Reading a Binder Interface, One Mutation at a Time

The target is a VCBS repeat-containing protein from the bacterium Hydrogenophaga, and the chain shown may be only one domain of it. The binder is a 65-residue minibinder. The structures and the binding outcomes below are all computed; no measured affinity supports them, and whether any of these designs binds is unknown.

Target sequence: MNARSCWLALGCLVAAAAVWAQPAAGPRLLFAGVAERLPTADQQAIFRLLDYRVAPGGKALVAPDCGEIAHETQVLDLNSDGVPEVLVIAGNGCTSGHTGSSVFLFVKNAQGRYTQQLGFPGASVTPLPTRSQGWQDLRIGTAGFCEPVWAWKGAAYDLQCSVETQRRGCQGLGPVKLCRR

Starting binder sequence: NDNKFVKEFAKELKKSSLKDAYKKFLEFMKIYKEEVKKKKLDPKDLKLLYQAFYFIYIYFYSKKR

The target site is a mostly greasy surface edged with polar groups. P121, P148, W150 and L159 lie on strands, with F145 and L173 on nearby loops. H98 and T99 form a polar loop at one end, and D158 supplies a negative charge at the other. Exposed backbone between them offers further hydrogen-bonding partners. The binder covers this surface with helices 2 and 3, helix 3 making most of the contacts. Each trial below changes the template, meaning the best design so far, and a mutation is carried forward only if the result ranks above it.

Trial 1. Problem: The first template is the starting design. A52R + I58K puts two long, positively charged side chains on helix 3. Can the interface take them? Solution: The pair is predicted to destabilize the complex by a wide margin, so the template stays. In the template, I58 packs on the target's P148 and L159, while A52 only grazes L173. With both mutations the model finds no reliable placement for the binder, so new contacts cannot be read. A likely reason is that a charged lysine suits the greasy patch under I58 poorly, but the pair does not show which mutation does the harm.

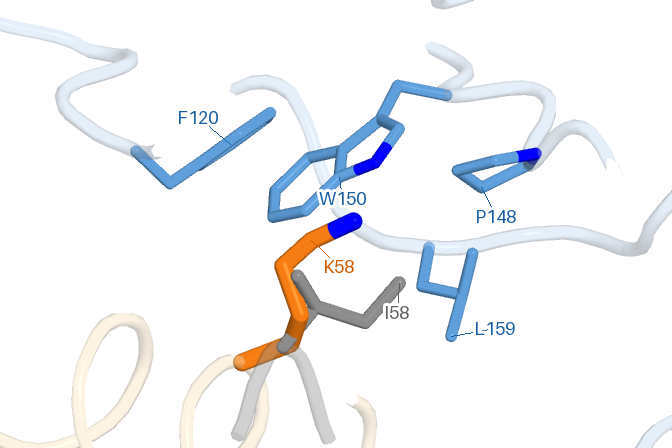
Close-up of I58K, with the old side chain in gray, the new one in orange and target residues F120, P148, W150 and L159 in blue. Throughout, dashed lines are the polar contacts of just the one model drawn; the description keeps to bonds found in a majority of the models.

Trial 2. Problem: Q51Y + Y59V, also on helix 3, enlarges one side chain and trims another. Does the exchange pay? Solution: It underperforms in silico, and badly; the template is kept. Q51 packs on G144 and L173 and hydrogen-bonds to the backbone of F145. Y51 still packs there and bonds instead to the backbone of A143 and G144. V59, like Y59, touches the target only lightly. Contacts are exchanged more than lost, so they do not explain so large a drop.

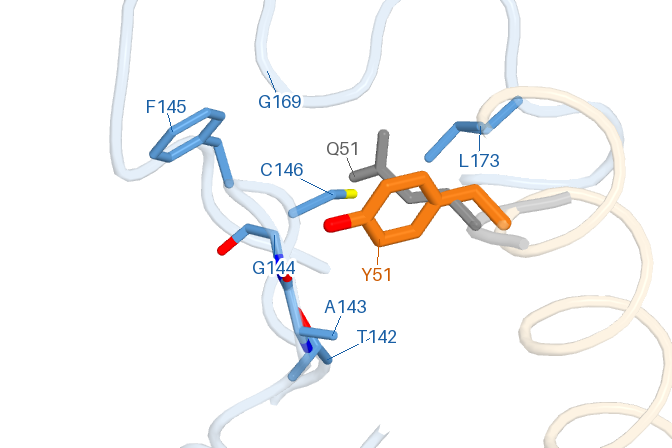
Close-up of Q51Y beside target residues A143, G144, F145 and L173.

Trial 3. Problem: I58F keeps position 58 greasy but makes it bulkier and aromatic. Is there room? Solution: The mutation is predicted to be harmful, strongly so, and I58 remains. Its packing on P148 and L159 has no readable replacement, because the model does not settle on a dependable pose. Since F58 is as greasy as isoleucine, its size and flat shape are the likelier trouble.

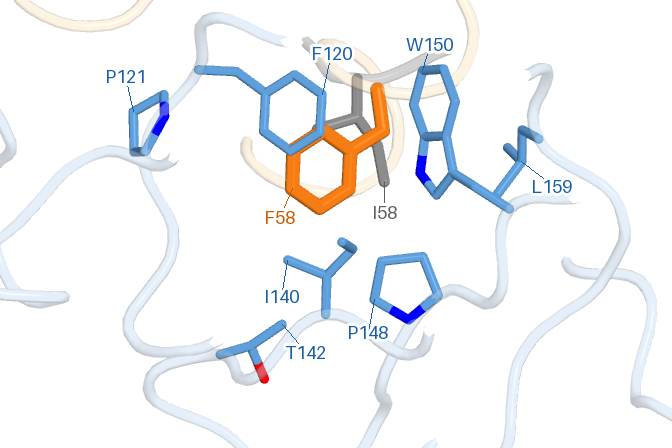
Close-up of I58F beside target residues F120, P148, W150 and L159.

Trial 4. Problem: R65A removes the long, charged side chain at the binder's last residue, in a loop. Does the tail matter? Solution: Yes, by this prediction: the complex is strongly destabilized, and the template keeps R65. The arginine hydrogen-bonds to the backbone of the target's Q117 and Y157, whereas A65 makes no lasting contact. Y50 gains a hydrogen bond to T99 elsewhere, but the design still falls. Losing the polar reach of arginine is the probable cause.

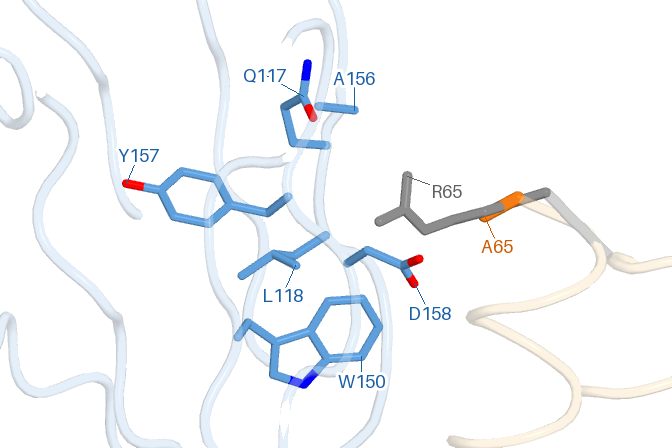
Close-up of R65A beside target residues Q117, Y157 and D158.

Trial 5. Problem: S62R replaces a small polar side chain near the end of helix 3 with a long, positive one. Help or hindrance? Solution: S62R outperforms the template in silico and becomes the new template. S62 packs on W150 and hydrogen-bonds to D158. R62 keeps W150, adds packing on L159 and forms a salt bridge with D158. Opposite charges attract, which plausibly accounts for the gain. Nearby contacts shift too: I58 lets go of L159, and Q51 picks up a hydrogen bond to the backbone of G169.

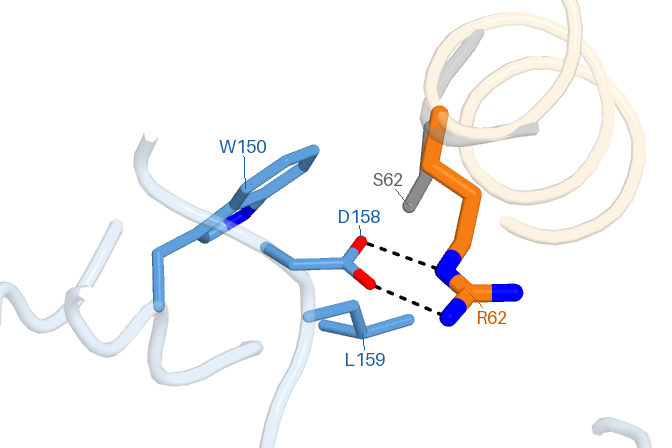
Close-up of S62R beside target residues W150, D158 and L159.

Trial 6. Problem: On the S62R template, I58E places a negative charge at position 58. Would this sign of charge fare well? Solution: No; it is predicted to be very harmful, and the template is unchanged. I58 now packs on F120 and W150, two aromatic side chains. With E58 the modelled placement is too uncertain to give new contacts. A charged group among greasy neighbors is a reasonable explanation.

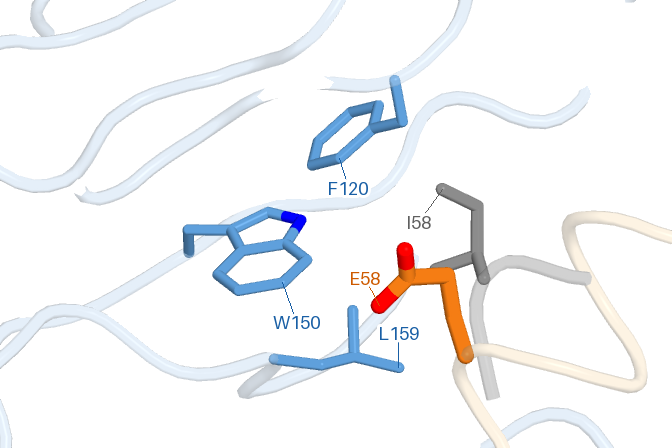
Close-up of I58E beside target residues F120, W150 and L159.

Trial 7. Problem: K44R + Y54A makes a like-for-like charge swap at one helix 3 position and cuts a large aromatic down to a methyl group at another. What follows? Solution: The complex is predicted to be greatly destabilized, and neither mutation is carried forward. K44 has only a faint contact with Q166. Y54 packs on P121, T142 and P148 and hydrogen-bonds to the backbone of P121. The mutant has no trustworthy pose. Loss of the tyrosine's bulk and hydroxyl may well be the larger injury, though the trial does not separate the two.

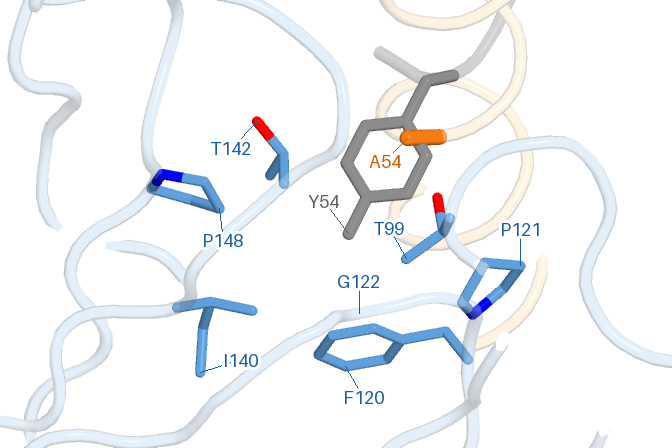
Close-up of Y54A beside target residues P121, T142 and P148.

Trial 8. Problem: I58S is small and polar but uncharged. Can position 58 do without both grease and bulk? Solution: The mutant falls far below the template in silico, so I58 stays. Its packing on F120 and W150 is not replaced by anything readable, as the predicted placement is unreliable. Serine is probably too small and too polar to fill the isoleucine's place.

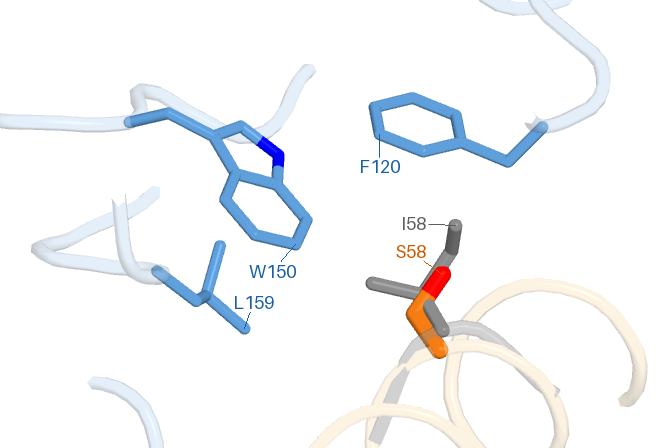
I58S laid onto the earlier design's pose, beside target residues F120, W150 and L159.

Trial 9. Problem: F25Y, on helix 2, adds a single hydroxyl to an aromatic ring. Is so small a mutation harmless? Solution: It is predicted to be harmful, with a large drop, and the template keeps F25. The phenylalanine packs on P121; for Y25 no confident arrangement emerges. The added polar group may sit badly in a greasy contact, but without a readable pose this remains a guess.

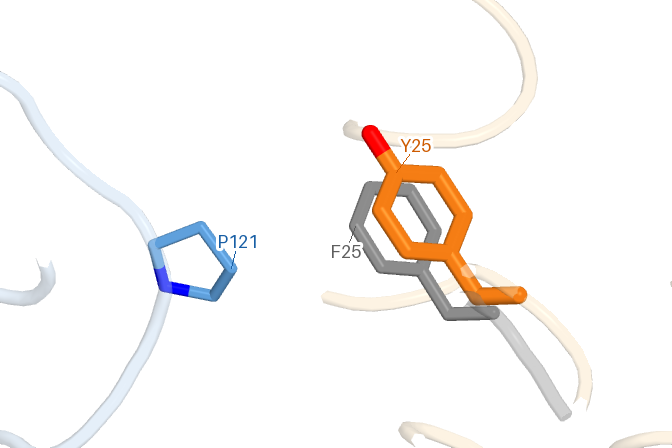
Close-up of F25Y beside target residue P121.

Trial 10. Problem: F55A + R62Q shrinks an aromatic side chain on helix 3 and removes the charge from R62. Can the interface spare them? Solution: Together they are predicted to destabilize the complex severely; the template holds. F55 packs on C146, P148 and L173, while R62 packs on W150 and L159 and pairs with D158. The altered binder has no dependable pose. Glutamine cannot form that salt bridge and alanine has little surface to pack, so either loss could contribute.

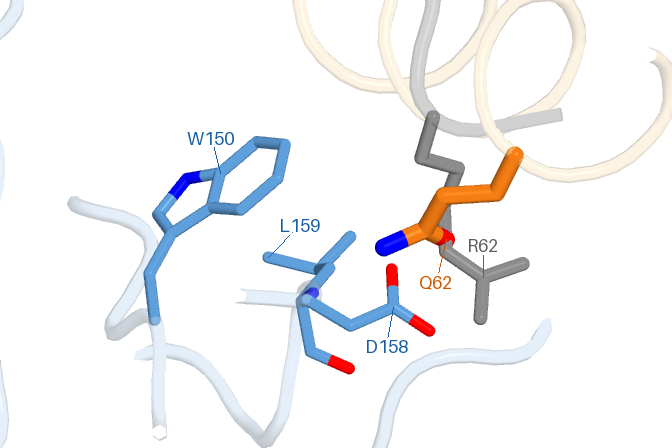
R62Q laid onto the earlier design's pose, beside target residues W150, D158 and L159.

Trial 11. Problem: Y61F deletes one hydroxyl near the end of helix 3 and keeps the ring. Is the ring enough? Solution: Apparently not, as the mutant underperforms in silico by a large margin and Y61 is retained. F61 still packs on G119, F120 and W150, and adds L118. What disappears is the hydrogen bond to the backbone of G119, the most direct explanation for the fall. M29 also loses H98, and Y50 loses G144.

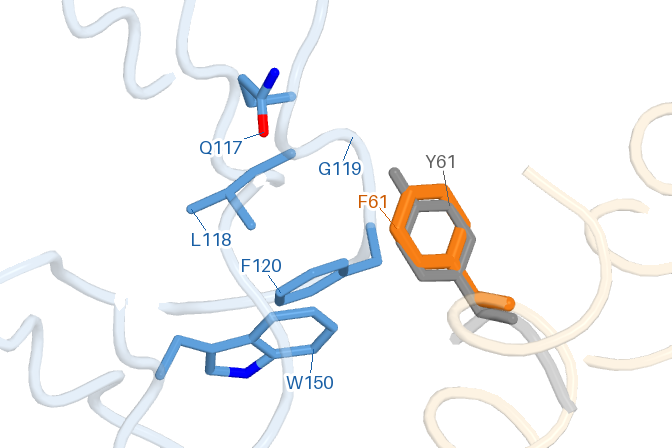
Close-up of Y61F beside target residues L118, G119, F120 and W150.

Trial 12. Problem: K47I + A52D swaps a positive charge for a greasy side chain and introduces a negative charge, both on helix 3. Which way does the balance tip? Solution: The pair is predicted to stabilize the complex, and both mutations enter the template. I47 keeps the packing on F145 that K47 had; D52 lies only loosely against G172 and L173. Y50 gains packing on T99 and a hydrogen bond to it. A greasy side chain plausibly suits F145, but credit cannot be divided between the two mutations.

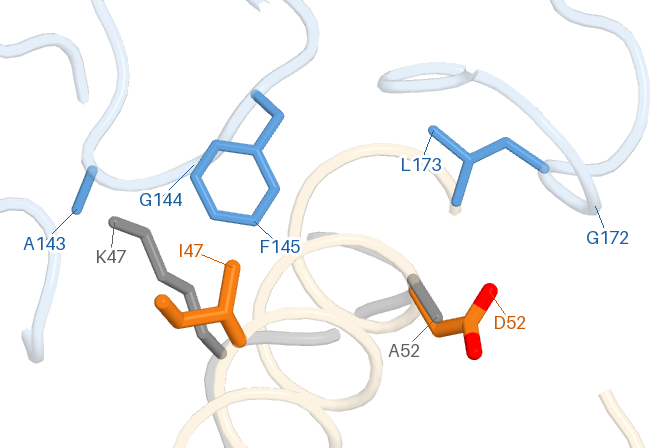
Close-up of K47I and A52D beside target residues F145, G172 and L173.

Trial 13. Problem: K44E + F55Y reverses a charge and adds a hydroxyl, again on helix 3. Do extra polar groups help? Solution: The pair is predicted to be harmful, a plain loss though not among the most severe, so the template stands. Y55 keeps the packing of F55 on C146, P148 and L173, adds V176, and gains hydrogen bonds to S162 and the backbone of C146. E44 makes only slight contacts. Y50 loses its hydrogen bond to T99, but the contacts as a whole do not account for the result.

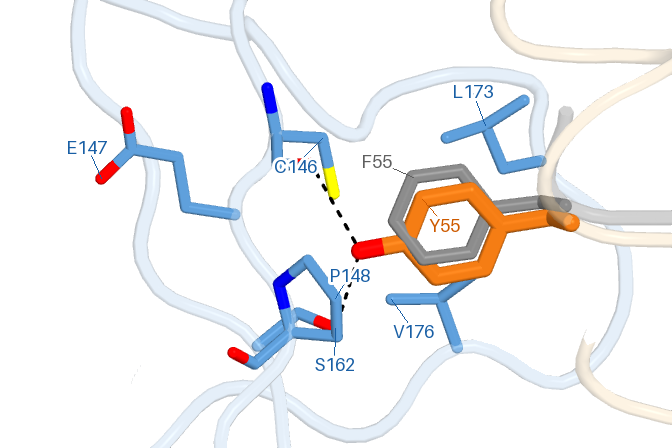
Close-up of F55Y beside target residues C146, P148, S162, L173 and V176.

Trial 14. Problem: Y50E + Q51E puts two negative charges side by side on helix 3. Can they serve this site? Solution: They sharply destabilize the complex, according to the prediction, and are dropped. Y50 packs on H98, T99, T142, A143 and G144, with hydrogen bonds to T99 and the backbone of A143. E50 retreats to G97 and H98, bonding to H98. E51 keeps much of what Q51 had but loses the bond to the backbone of G169. The lost aromatic packing at position 50 is a likely factor, though the mutations are not tested apart.

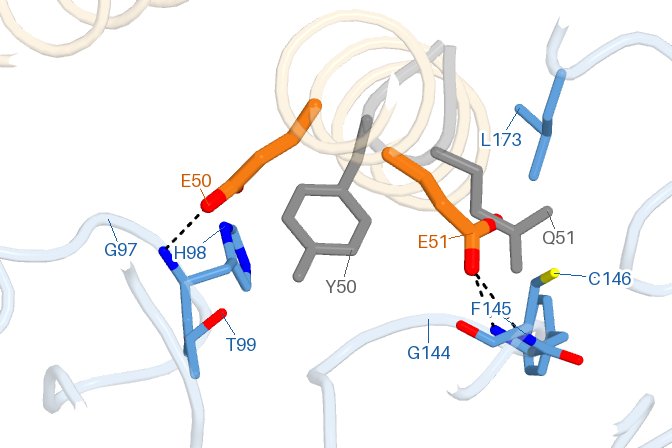
Close-up of Y50E and Q51E beside target residues H98, T99, G144, F145 and L173.

Trial 15. Problem: N1G + Y50F trims the first residue, in a loop, and strips the hydroxyl from Y50. Does the ring suffice here? Solution: The pair is far inferior to the template in silico and is not adopted. F50 packs only on T99 and A143 and has neither of the tyrosine's hydrogen bonds. N1 had just a marginal contact with G172, which G1 lacks. The missing hydroxyl probably matters, but Y22 and L26 on helix 2 lose contacts as well, and N1G is not isolated.

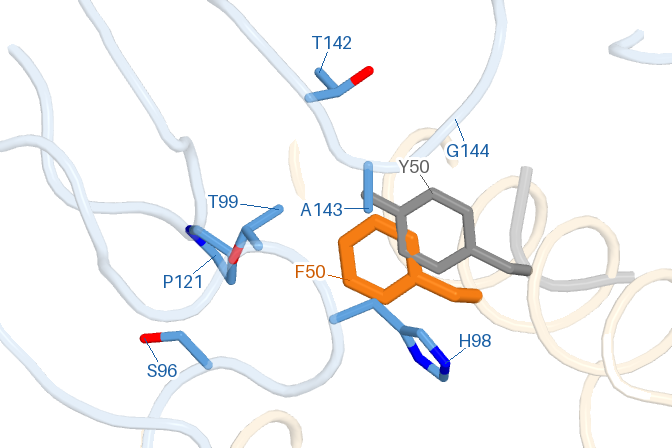
Close-up of Y50F beside target residues H98, T99, T142, A143 and G144.

The best design overall is the template left after these trials: the starting binder with S62R, K47I and A52D. It is predicted to outperform the start, and its modelled interface is confident.

Final binder sequence: NDNKFVKEFAKELKKSSLKDAYKKFLEFMKIYKEEVKKKKLDPKDLILLYQDFYFIYIYFYRKKR

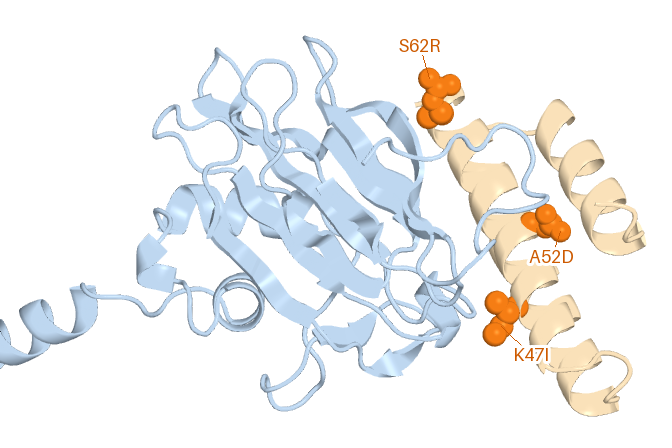
The whole final complex, target in pale blue and binder in pale orange, with the side chains that differ from the start as orange spheres.

What does this target want from a binder? The predictions favor a greasy core with well-placed polar groups around it. Position 58 is the clearest case: isoleucine beside F120 and W150 outranks phenylalanine, serine and glutamate, each tested alone, and lysine fails in a pair. It calls for a mid-sized, greasy side chain. Position 25, against P121, favors phenylalanine over tyrosine.

Tyrosine is favored at position 61, where it combines ring packing with a hydrogen bond to the backbone of G119. Y50 and Y54 appear to work in a similar way, but their replacements were tested only in pairs. F55 also looks worth keeping, with the same reservation.

Near D158, the predictions favor positive charge. R62 outranks serine, and R65 outranks alanine; in the final model both form salt bridges with D158. Beside F145, isoleucine at position 47 is acceptable and perhaps better than lysine, while Q51 is best left alone, since neither pair that changes it succeeds.

Avoid charge in the greasy center, extra bulk at position 58, and the removal of a tyrosine hydroxyl that bonds to the target. Be wary, too, of counting contacts: F55Y gains hydrogen bonds, yet its pair is still predicted to be worse.